# Side-chain preferences of a minibinder against a Limosilactobacillus DNA-binding protein

An arginine ringed by acidic binder side chains is the most distinctive residue of this site on a DNA-binding protein from Limosilactobacillus. The binder is a helical miniprotein of 86 residues. All structures and effects on binding described here are computed, and none has been tested by experiment.

Target sequence: MLNNDEEKIIKAIPEGAEHPRAMREVARLVGLDTRTVRAIVHDLNVKGYPIGASRHQPAGYFWATSDDELALALRPLASQTREIQRRLAGLRRAKAISKDEVLAEPTADDKKAKEA

Starting binder sequence: MTDKEIDELFLDFAEAHGEFENDPGKKEESDAAADKAISEVKAAHEAGEDVAPILGDALMDFQAFIDEDDEKWKALRELYKELEAS

Here is the predicted structure of the unmutated complex.
């Protein structure tokens, strides 16, 4: 289930959002560079492990131990996902038309004025 | 500018920002770390490097560690928009 690097990272990440460990410190403890640590944490999240990011007590990682802490871990990822999904939905509705055709159409302000 | 270089700049900013959130007297240090990142990204762009992709990746990677309302964070996001458009 866990490989050796994943196990080391989990051991290096403290429990609780009040005392996160800086990403550089996690990397130092496990002997990996910070980009590798971030990639492994991403994969651990995909596997369902509750590693959150905190910005408040040095920026760093924590292991979520409550529903409130899990909500903190989820919030930035959920926000990011919603923005990507909104872009995808817009592109799926888009049509390949010329910029001149787009710029000749009434703006939203034009339509709002007509409906008033 | 390499992925590693911008990663280190953003790590410095995120760490200084976290210290500022615990100690208001650390605001200048947080702002200085952000300003260094801004300056180095601008310098690489002026040297002809295509830095928008690596800046965009860093913004995605570090958004969880920095207050979205931080004025320097917002400045980095605006810089990304400018570079993406150019």
């Amino acid at each position: 289930m866990l490989n050796n690097d994943e196990e080391k990272i989990i051991k290096a990440i403290p429990e609780g959002a009040e005392h996160p460990r800086a990403m550089r410190e996690v990397a130092r403890l496990v002997g990996l560079d910070t980009r590798t640590v971030r990639a492994i944490v991403h994969d651990l999240n995909v596997k369902g492990y509750p590693i959150g990011a905190s910005r408040h007590q040095p920026a760093g990682y924590f292991w979520a131990t409550s529903d409130d802490e899990l909500a903190l871990a989820l919030r930035p990822l959920a926000s990011q996902t919603r923005e990507i999904q909104r872009r995808l939905a817009g592109l799926r509705r888009a049509k390949a038309i010329s910029k001149d055709e787009v710029l000749a159409e009434p703006t939203a302000d034009d339509k709002k004025a007509k409906e008033a | 500018m390499t992925d590693k270089e911008i990663d280190e700049l953003f790590l410095d900013f995120a760490e200084a920002h976290g210290e500022f959130e615990n100690d208001p007297g650390k605001k200048e240090e947080s702002d200085a770390a952000a300003d260094k990142a801004i300056s180095e990204v601008k310098a690489a762009h002026e040297a002809g490097e295509d830095v928008a992709p690596i800046l965009g990746d860093a913004l995605m990677d570090f958004q969880a560690f920095i207050d979205e309302d931080d004025e320097k964070w917002k400045a980095l996001r605006e810089l990304y928009k400018e570079l993406e458009a150019s």

The arginine is target Arg24, which pairs with Glu8, Asp12 and Glu15 of binder helix 1. That helix also reaches target Arg35, Arg38 and the loop from Arg55 to Gln57, while binder helix 3 lies across target Met23, Ala53, Pro76 and Gln80. Each round makes substitutions in the best design so far and is judged against it.

## 1. Leu11Tyr

Leu11Tyr, in helix 1, is predicted to be very harmful. The leucine rests against target Met23, Arg24 and Thr34, whereas the tyrosine variant cannot be placed reliably on the target. The space probably suits a compact nonpolar side chain better than a long, rigid phenol. Leu11 stays.

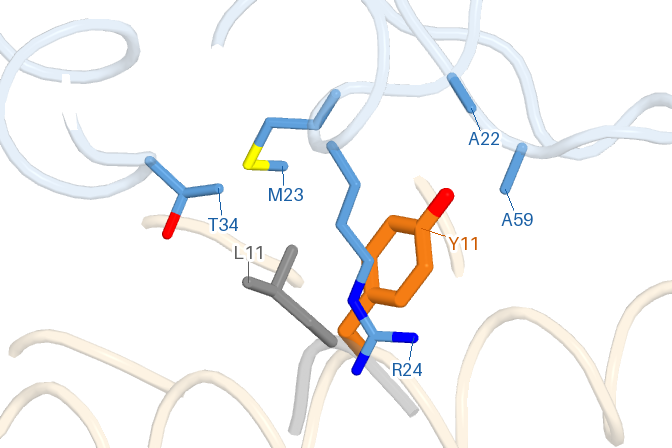
Leu11Tyr, with the old side chain in gray, the new one in orange and target residues, including Met23, Arg24 and Thr34, in blue. In every panel, a dashed line is a polar contact in that particular model; only those that persist from model to model count as bonds in the text.

## 2. Ala64Pro

In helix 3, Ala64Pro is predicted to be helpful. Both residues lie against target Pro76, and elsewhere binder Arg77 gains a salt bridge to target Glu83. The unchanged local contact does not explain the gain, although proline may restrain the backbone near the end of the helix in a favorable position. Pro64 is carried forward.

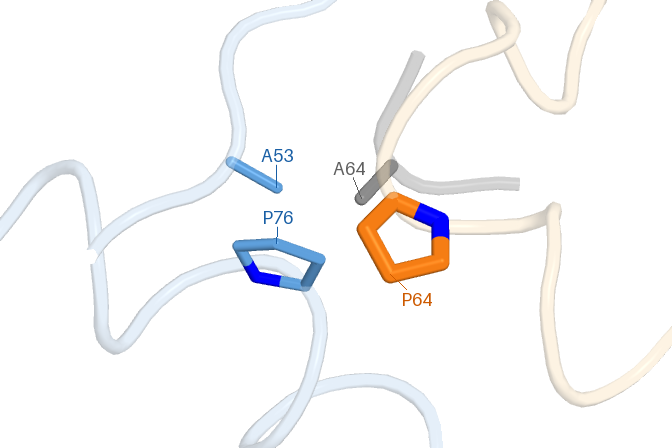
Ala64Pro beside target Ala53 and Pro76.

## 3. Phe65Tyr

Phe65Tyr, at the end of helix 3, is predicted to be strongly harmful. The phenyl ring sits among target Met23, Ala53, Ala59, Gly60 and Tyr61, and adding a hydroxyl leaves no dependable model of the complex. This largely nonpolar pocket may offer the hydroxyl neither room nor a hydrogen-bonding partner. Phe65 is retained.

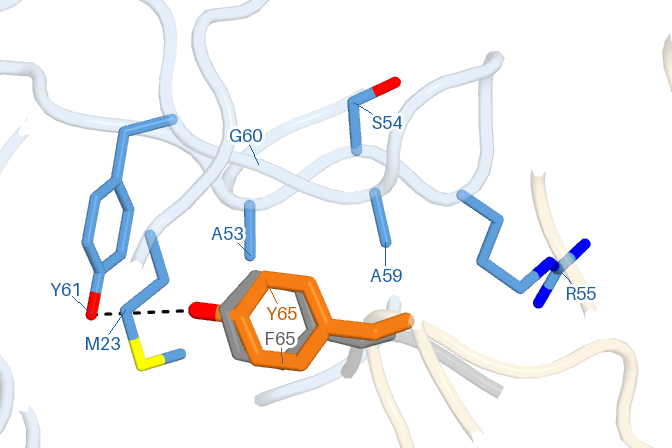
Phe65Tyr among target Met23, Ala53, Ala59, Gly60 and Tyr61.

## 4. Phe65Leu

At the same position, Phe65Leu is predicted to be harmful. Leucine keeps the contacts with target Met23, Ala53, Ala59 and Gly60 but misses target Tyr61. Binder helix 1 also loses packing against target His56 and Gln57, while new contacts form with target Asp33, His42 and Gln80. The smaller side chain seems to fill the pocket incompletely, and phenylalanine remains.

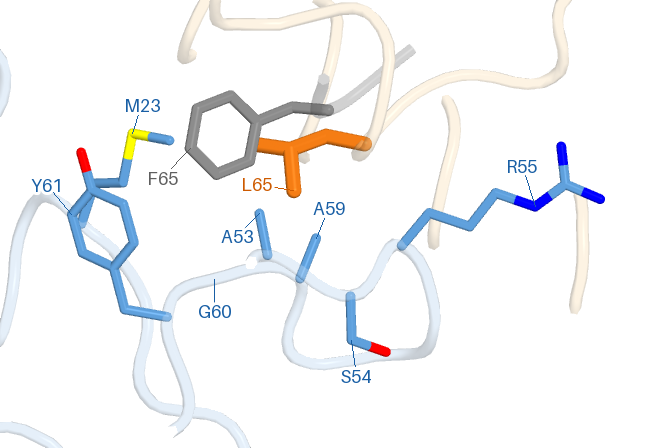
Phe65Leu with target Met23, Ala53, Gly60 and Tyr61.

## 5. Asp7His

The helix 1 substitution Asp7His is predicted to be harmful. Histidine preserves the hydrogen bond to target Thr34 and the contact with target Arg35, but gives up the salt bridge to target Arg38. Binder Glu8 also loses its backbone hydrogen bond to target Arg24. Despite contacts gained elsewhere, a mostly neutral ring appears to be a poor replacement for a carboxylate beside these arginines. Asp7 is kept.

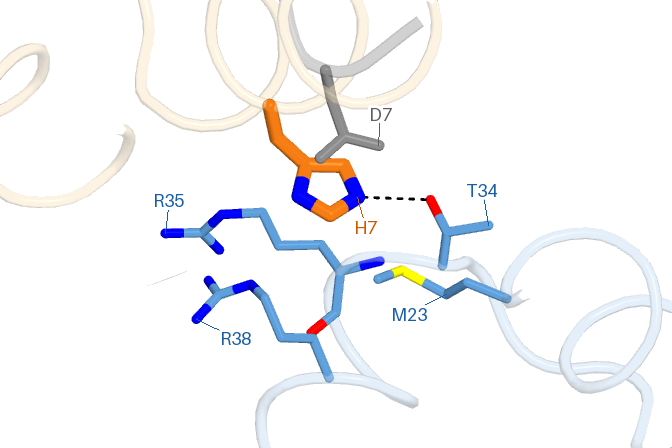
Asp7His near target Thr34, Arg35 and Arg38.

## 6. Glu8Leu

One residue along, Glu8Leu is predicted to be harmful. The glutamate makes a salt bridge and a backbone hydrogen bond with target Arg24, which leucine only grazes. Losing these polar interactions is the likely cost, and the substitution is dropped.

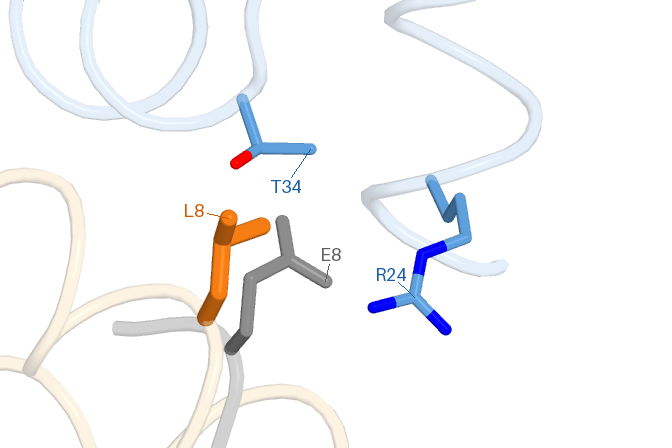
Glu8Leu next to target Arg24 and Thr34.

## 7. Leu11Arg

Leu11Arg is predicted to be severely harmful. The packing of helix 1 against target Met23, Arg24 and Thr34 gives way to an uncertain binding arrangement. A long cationic side chain plausibly fits this space badly and is also repelled by target Arg24. The best design so far is unchanged.

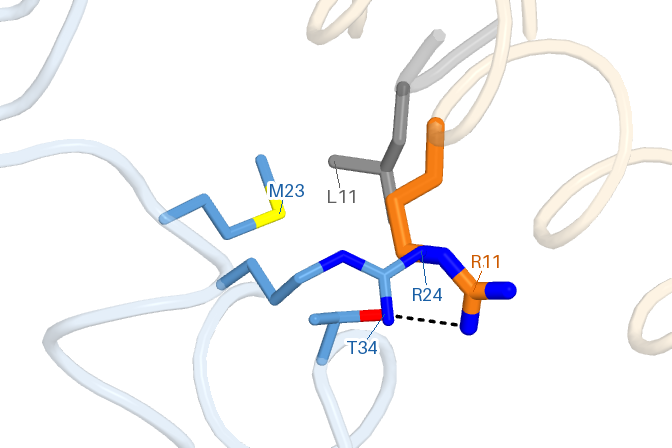
Leu11Arg with target Met23, Arg24 and Thr34.

## 8. Leu11Lys

For Leu11Lys, the predicted effect is very harmful. No trustworthy complex emerges, so the fate of the contacts with target Met23, Arg24 and Thr34 is unknown. Tyrosine, arginine and lysine are all longer and more polar than leucine, which suggests a need for compact hydrophobic packing here. Leucine stays.

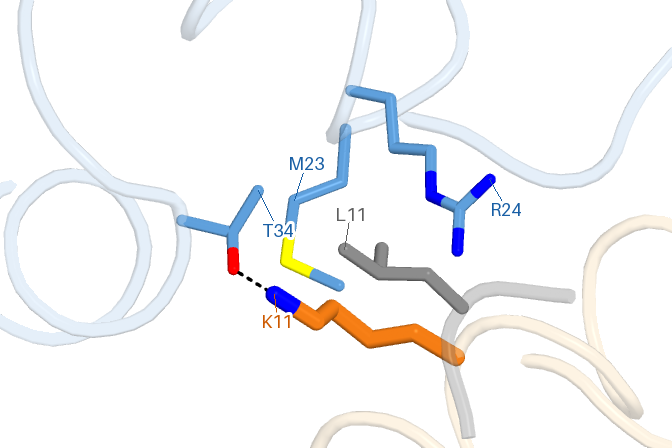
Leu11Lys beside target Met23, Arg24 and Thr34.

## 9. Asn22Asp

At the far end of helix 1, Asn22Asp is predicted to be helpful. Asparagine simply leans on target Gln57. Aspartate touches both target His56 and Gln57, forming hydrogen bonds to the histidine and to the glutamine's backbone. The carboxylate is a stronger acceptor of nearly the same size, and probably secures this target loop better. Asp22 joins Pro64 in the best design so far.

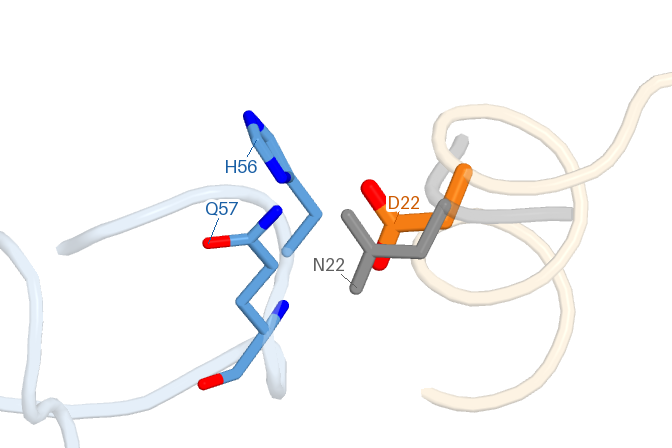
Asn22Asp alongside target His56 and Gln57.

## 10. Asp12Trp, Glu15Leu and Asp61Tyr

Together, Asp12Trp, Glu15Leu and Asp61Tyr are predicted to be very harmful. Binder Asp12 and Glu15 in helix 1 form salt bridges with target Arg24, and binder Asp61 in helix 3 forms one with target Arg38. The variant has no reliable placement on the target. Lost charge pairing and added bulk could both contribute, but no single substitution can be blamed. None is kept.

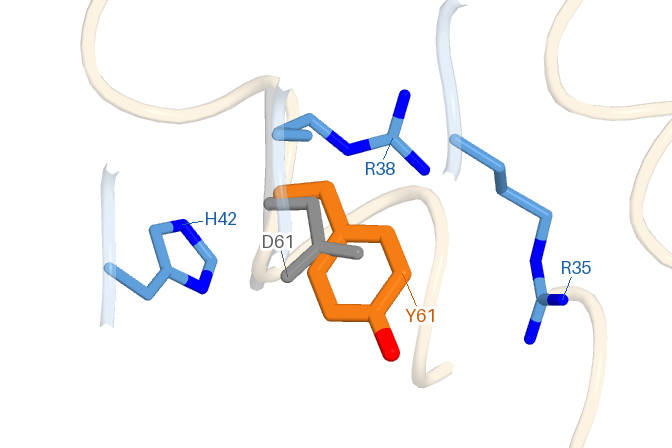
Asp61Tyr, with the variant laid onto the earlier design's pose, near target Arg35, Arg38 and His42.

## 11. Asp3Glu, Asp61Thr and Glu68Leu

The combination of Asp3Glu, Asp61Thr and Glu68Leu is predicted to be strongly harmful. In helix 1, Glu3 retains the salt bridge to target Arg35 but not the packing. In helix 3, Thr61 still touches target Arg38 but cannot pair with its charge. In the following loop, Leu68 trades a hydrogen bond to target Ser79 for a faint contact. The lost polar interactions may account for the result, though their shares are unresolved. All three substitutions are discarded.

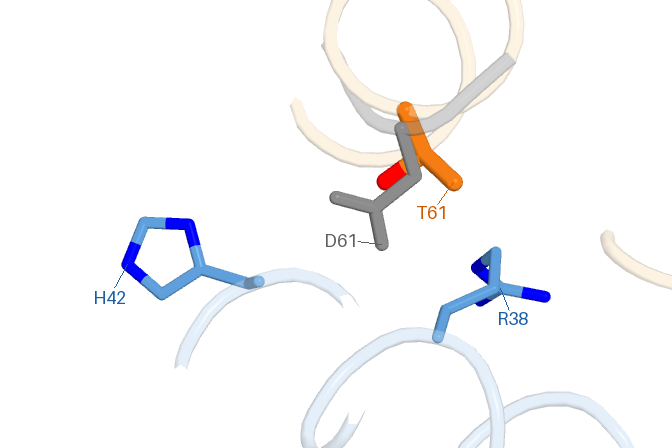
Asp61Thr with target Arg38 and His42.

## 12. Ala14Ile, Glu21Met and Met60Gln

As a group, Ala14Ile, Glu21Met and Met60Gln are predicted to be helpful. In helix 1, Ile14 only brushes target Ala59, as alanine does, and Met21 stays against target His56 while giving up the packing and salt bridge with target Arg55. In helix 3, Gln60 preserves a backbone hydrogen bond to target Gln80.

Elsewhere, binder Asp7 gains a salt bridge to target Arg35, Phe62 reaches target Met23 and Gln63 forms a hydrogen bond to target Gln80, while Asp67 loses its packing with target Arg55. The benefit may come from this wider resettling and cannot be assigned to one substitution. All three are carried forward.

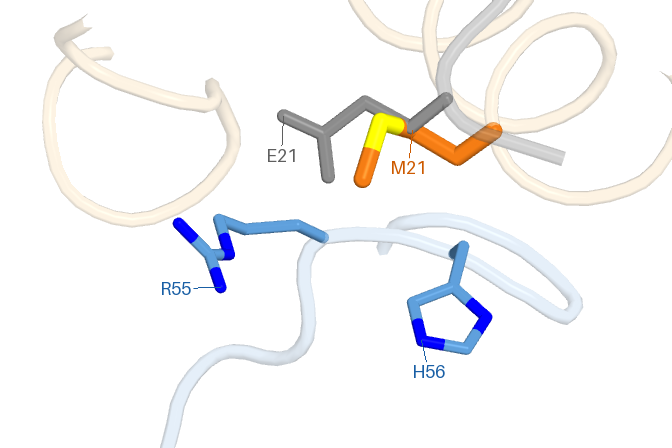
Glu21Met beside target Arg55 and His56.

## 13. Glu78Ala

Glu78Ala, in helix 4, is predicted to be harmless, leaving the design about level. Neither side chain makes lasting contact with the target, which probably explains the tolerance. The best design so far keeps Glu78.

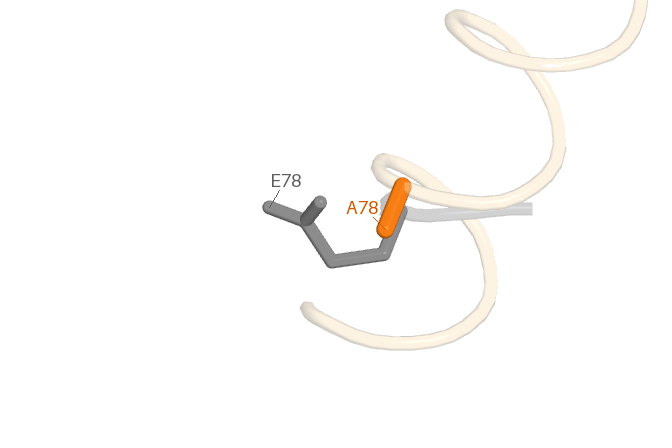
Glu78Ala, with no target residue close enough to be drawn.

## 14. Glu15Asn

In helix 1, Glu15Asn is predicted to be very harmful. Glutamate lies along target Arg24 and pairs with its charge, whereas asparagine scarcely reaches target Arg24 or Ala59. Binder Ile14 settles onto target Ala59, but Asp22 loses its hydrogen bond and packing with target His56. Glutamate's length and charge may therefore help position this stretch of the helix. Glu15 is retained.

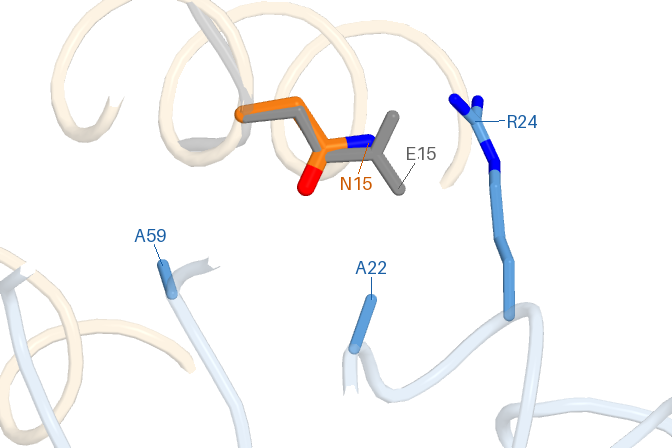
Glu15Asn near target Ala22, Arg24 and Ala59.

## 15. Gln63Asn, Pro64Leu and Ile66Tyr

Gln63Asn, Pro64Leu and Ile66Tyr, where helix 3 runs into a loop, are jointly predicted to be severely harmful. Asn63 keeps the hydrogen bond and packing with target Gln80, and Leu64 meets target Ala53 and Leu77 instead of Pro76. Tyr66 makes a backbone hydrogen bond to target Arg55, which isoleucine hardly contacts. Binder Gly18 and Asp67 gain contacts with the same target loop, while Gln60 loses its backbone hydrogen bond to target Gln80.

These mixed changes do not readily explain so large a penalty. Removing proline's backbone restraint could contribute, but this round does not isolate it. The set is dropped.

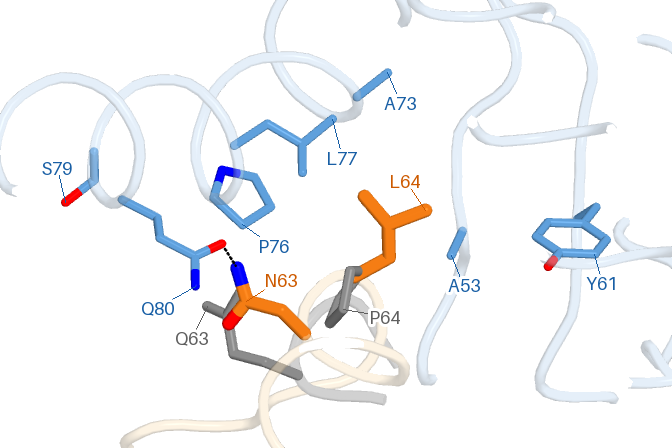
Pro64Leu and Gln63Asn with target Ala53, Pro76, Leu77 and Gln80.

## 16. Phe62Trp

The helix 3 substitution Phe62Trp is predicted to be strongly harmful. Both rings lie against target Met23 and Arg38, so the differences appear elsewhere. Binder Asp7 loses its salt bridge to target Arg35, Glu8 its backbone hydrogen bond to target Arg24, and Asp61 its packing with target Arg38, although Pro64 gains a backbone hydrogen bond to target Arg55. The larger indole may push the neighboring surfaces out of register. Phe62 stays.

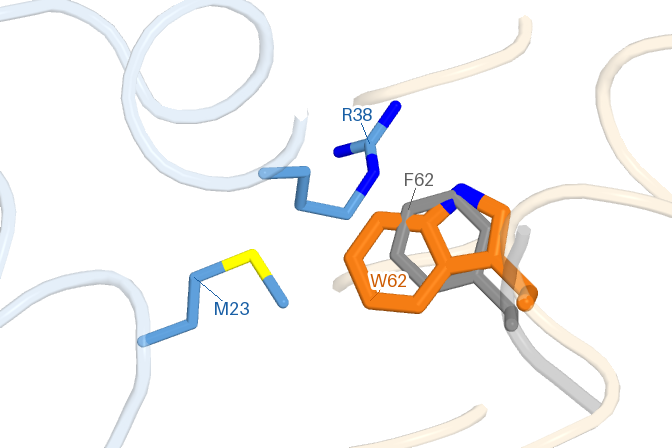
Phe62Trp beside target Met23 and Arg38.

## 17. Glu8Asp, Phe62Trp and Asp67Met

Combining Glu8Asp, Phe62Trp and Asp67Met is predicted to be very harmful. The shorter Asp8 no longer holds target Arg24, Trp62 remains against target Met23 and Arg38, and loop residue Met67 makes fuller contact with target Arg55 than aspartate does. Binder Leu11 also parts from target Met23, and Asp22 from target His56. Since Phe62Trp alone carries a large predicted penalty, the effects of the other two are uncertain. None is adopted.

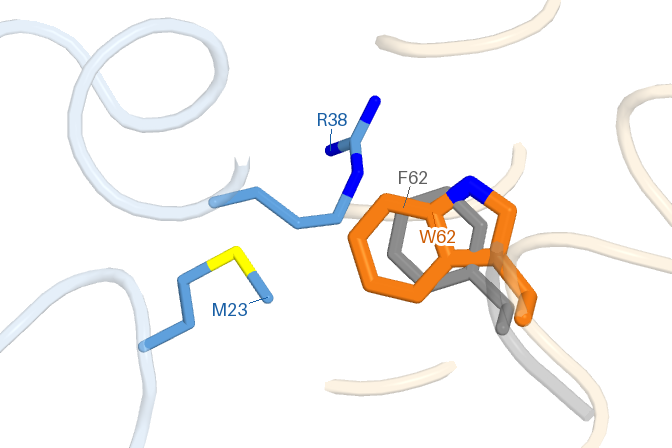
Phe62Trp in the combined variant, with target Met23 and Arg38.

## The final design

The best design overall comes from round 12 and carries Ala14Ile, Glu21Met, Asn22Asp, Met60Gln and Ala64Pro. It is predicted to be far better than the starting design, and its interface is modeled with confidence.

Final binder sequence: MTDKEIDELFLDFIEAHGEFMDDPGKKEESDAAADKAISEVKAAHEAGEDVAPILGDALQDFQPFIDEDDEKWKALRELYKELEAS

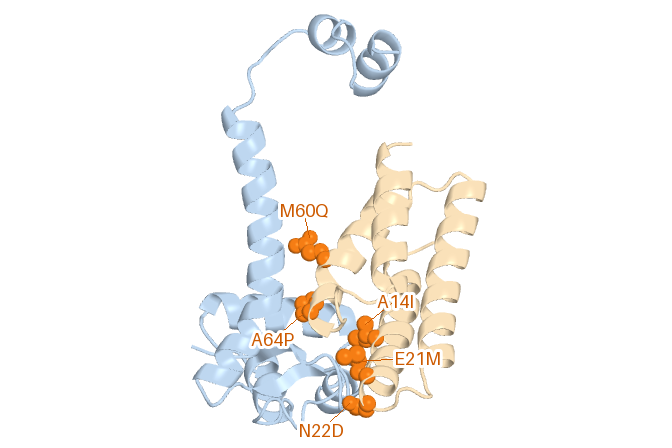
The whole final complex, with the target in pale blue, the binder in pale orange and the side chains that differ from the start as orange spheres.

## What this target wants from a binder

The predictions favor closely fitted hydrophobic side chains around target Met23: leucine at binder position 11 and phenylalanine at positions 62 and 65. Around this core they favor acids facing the target's arginines, with binder Glu8, Asp12 and Glu15 at target Arg24, Asp7 at target Arg35 and Arg38, and Asp61 at target Arg38. Single substitutions support Asp7, Glu8 and especially Glu15, whereas the evidence for Asp12 and Asp61 comes only from combined changes.

Toward the edges, the models prefer binder Asp22 as a hydrogen-bond acceptor for target His56 and Gln57, and binder Pro64 against target Pro76. Binder Ile14, Met21 and Gln60 are favored as a set.

The predictions argue against longer polar or cationic residues at binder position 11, a larger ring at 62, an added hydroxyl or a smaller side chain at 65, and loss of the negative charge at 7, 8 or 15. They also favor preserving the fit of the whole interface, since a substitution can keep its own contacts while disturbing others.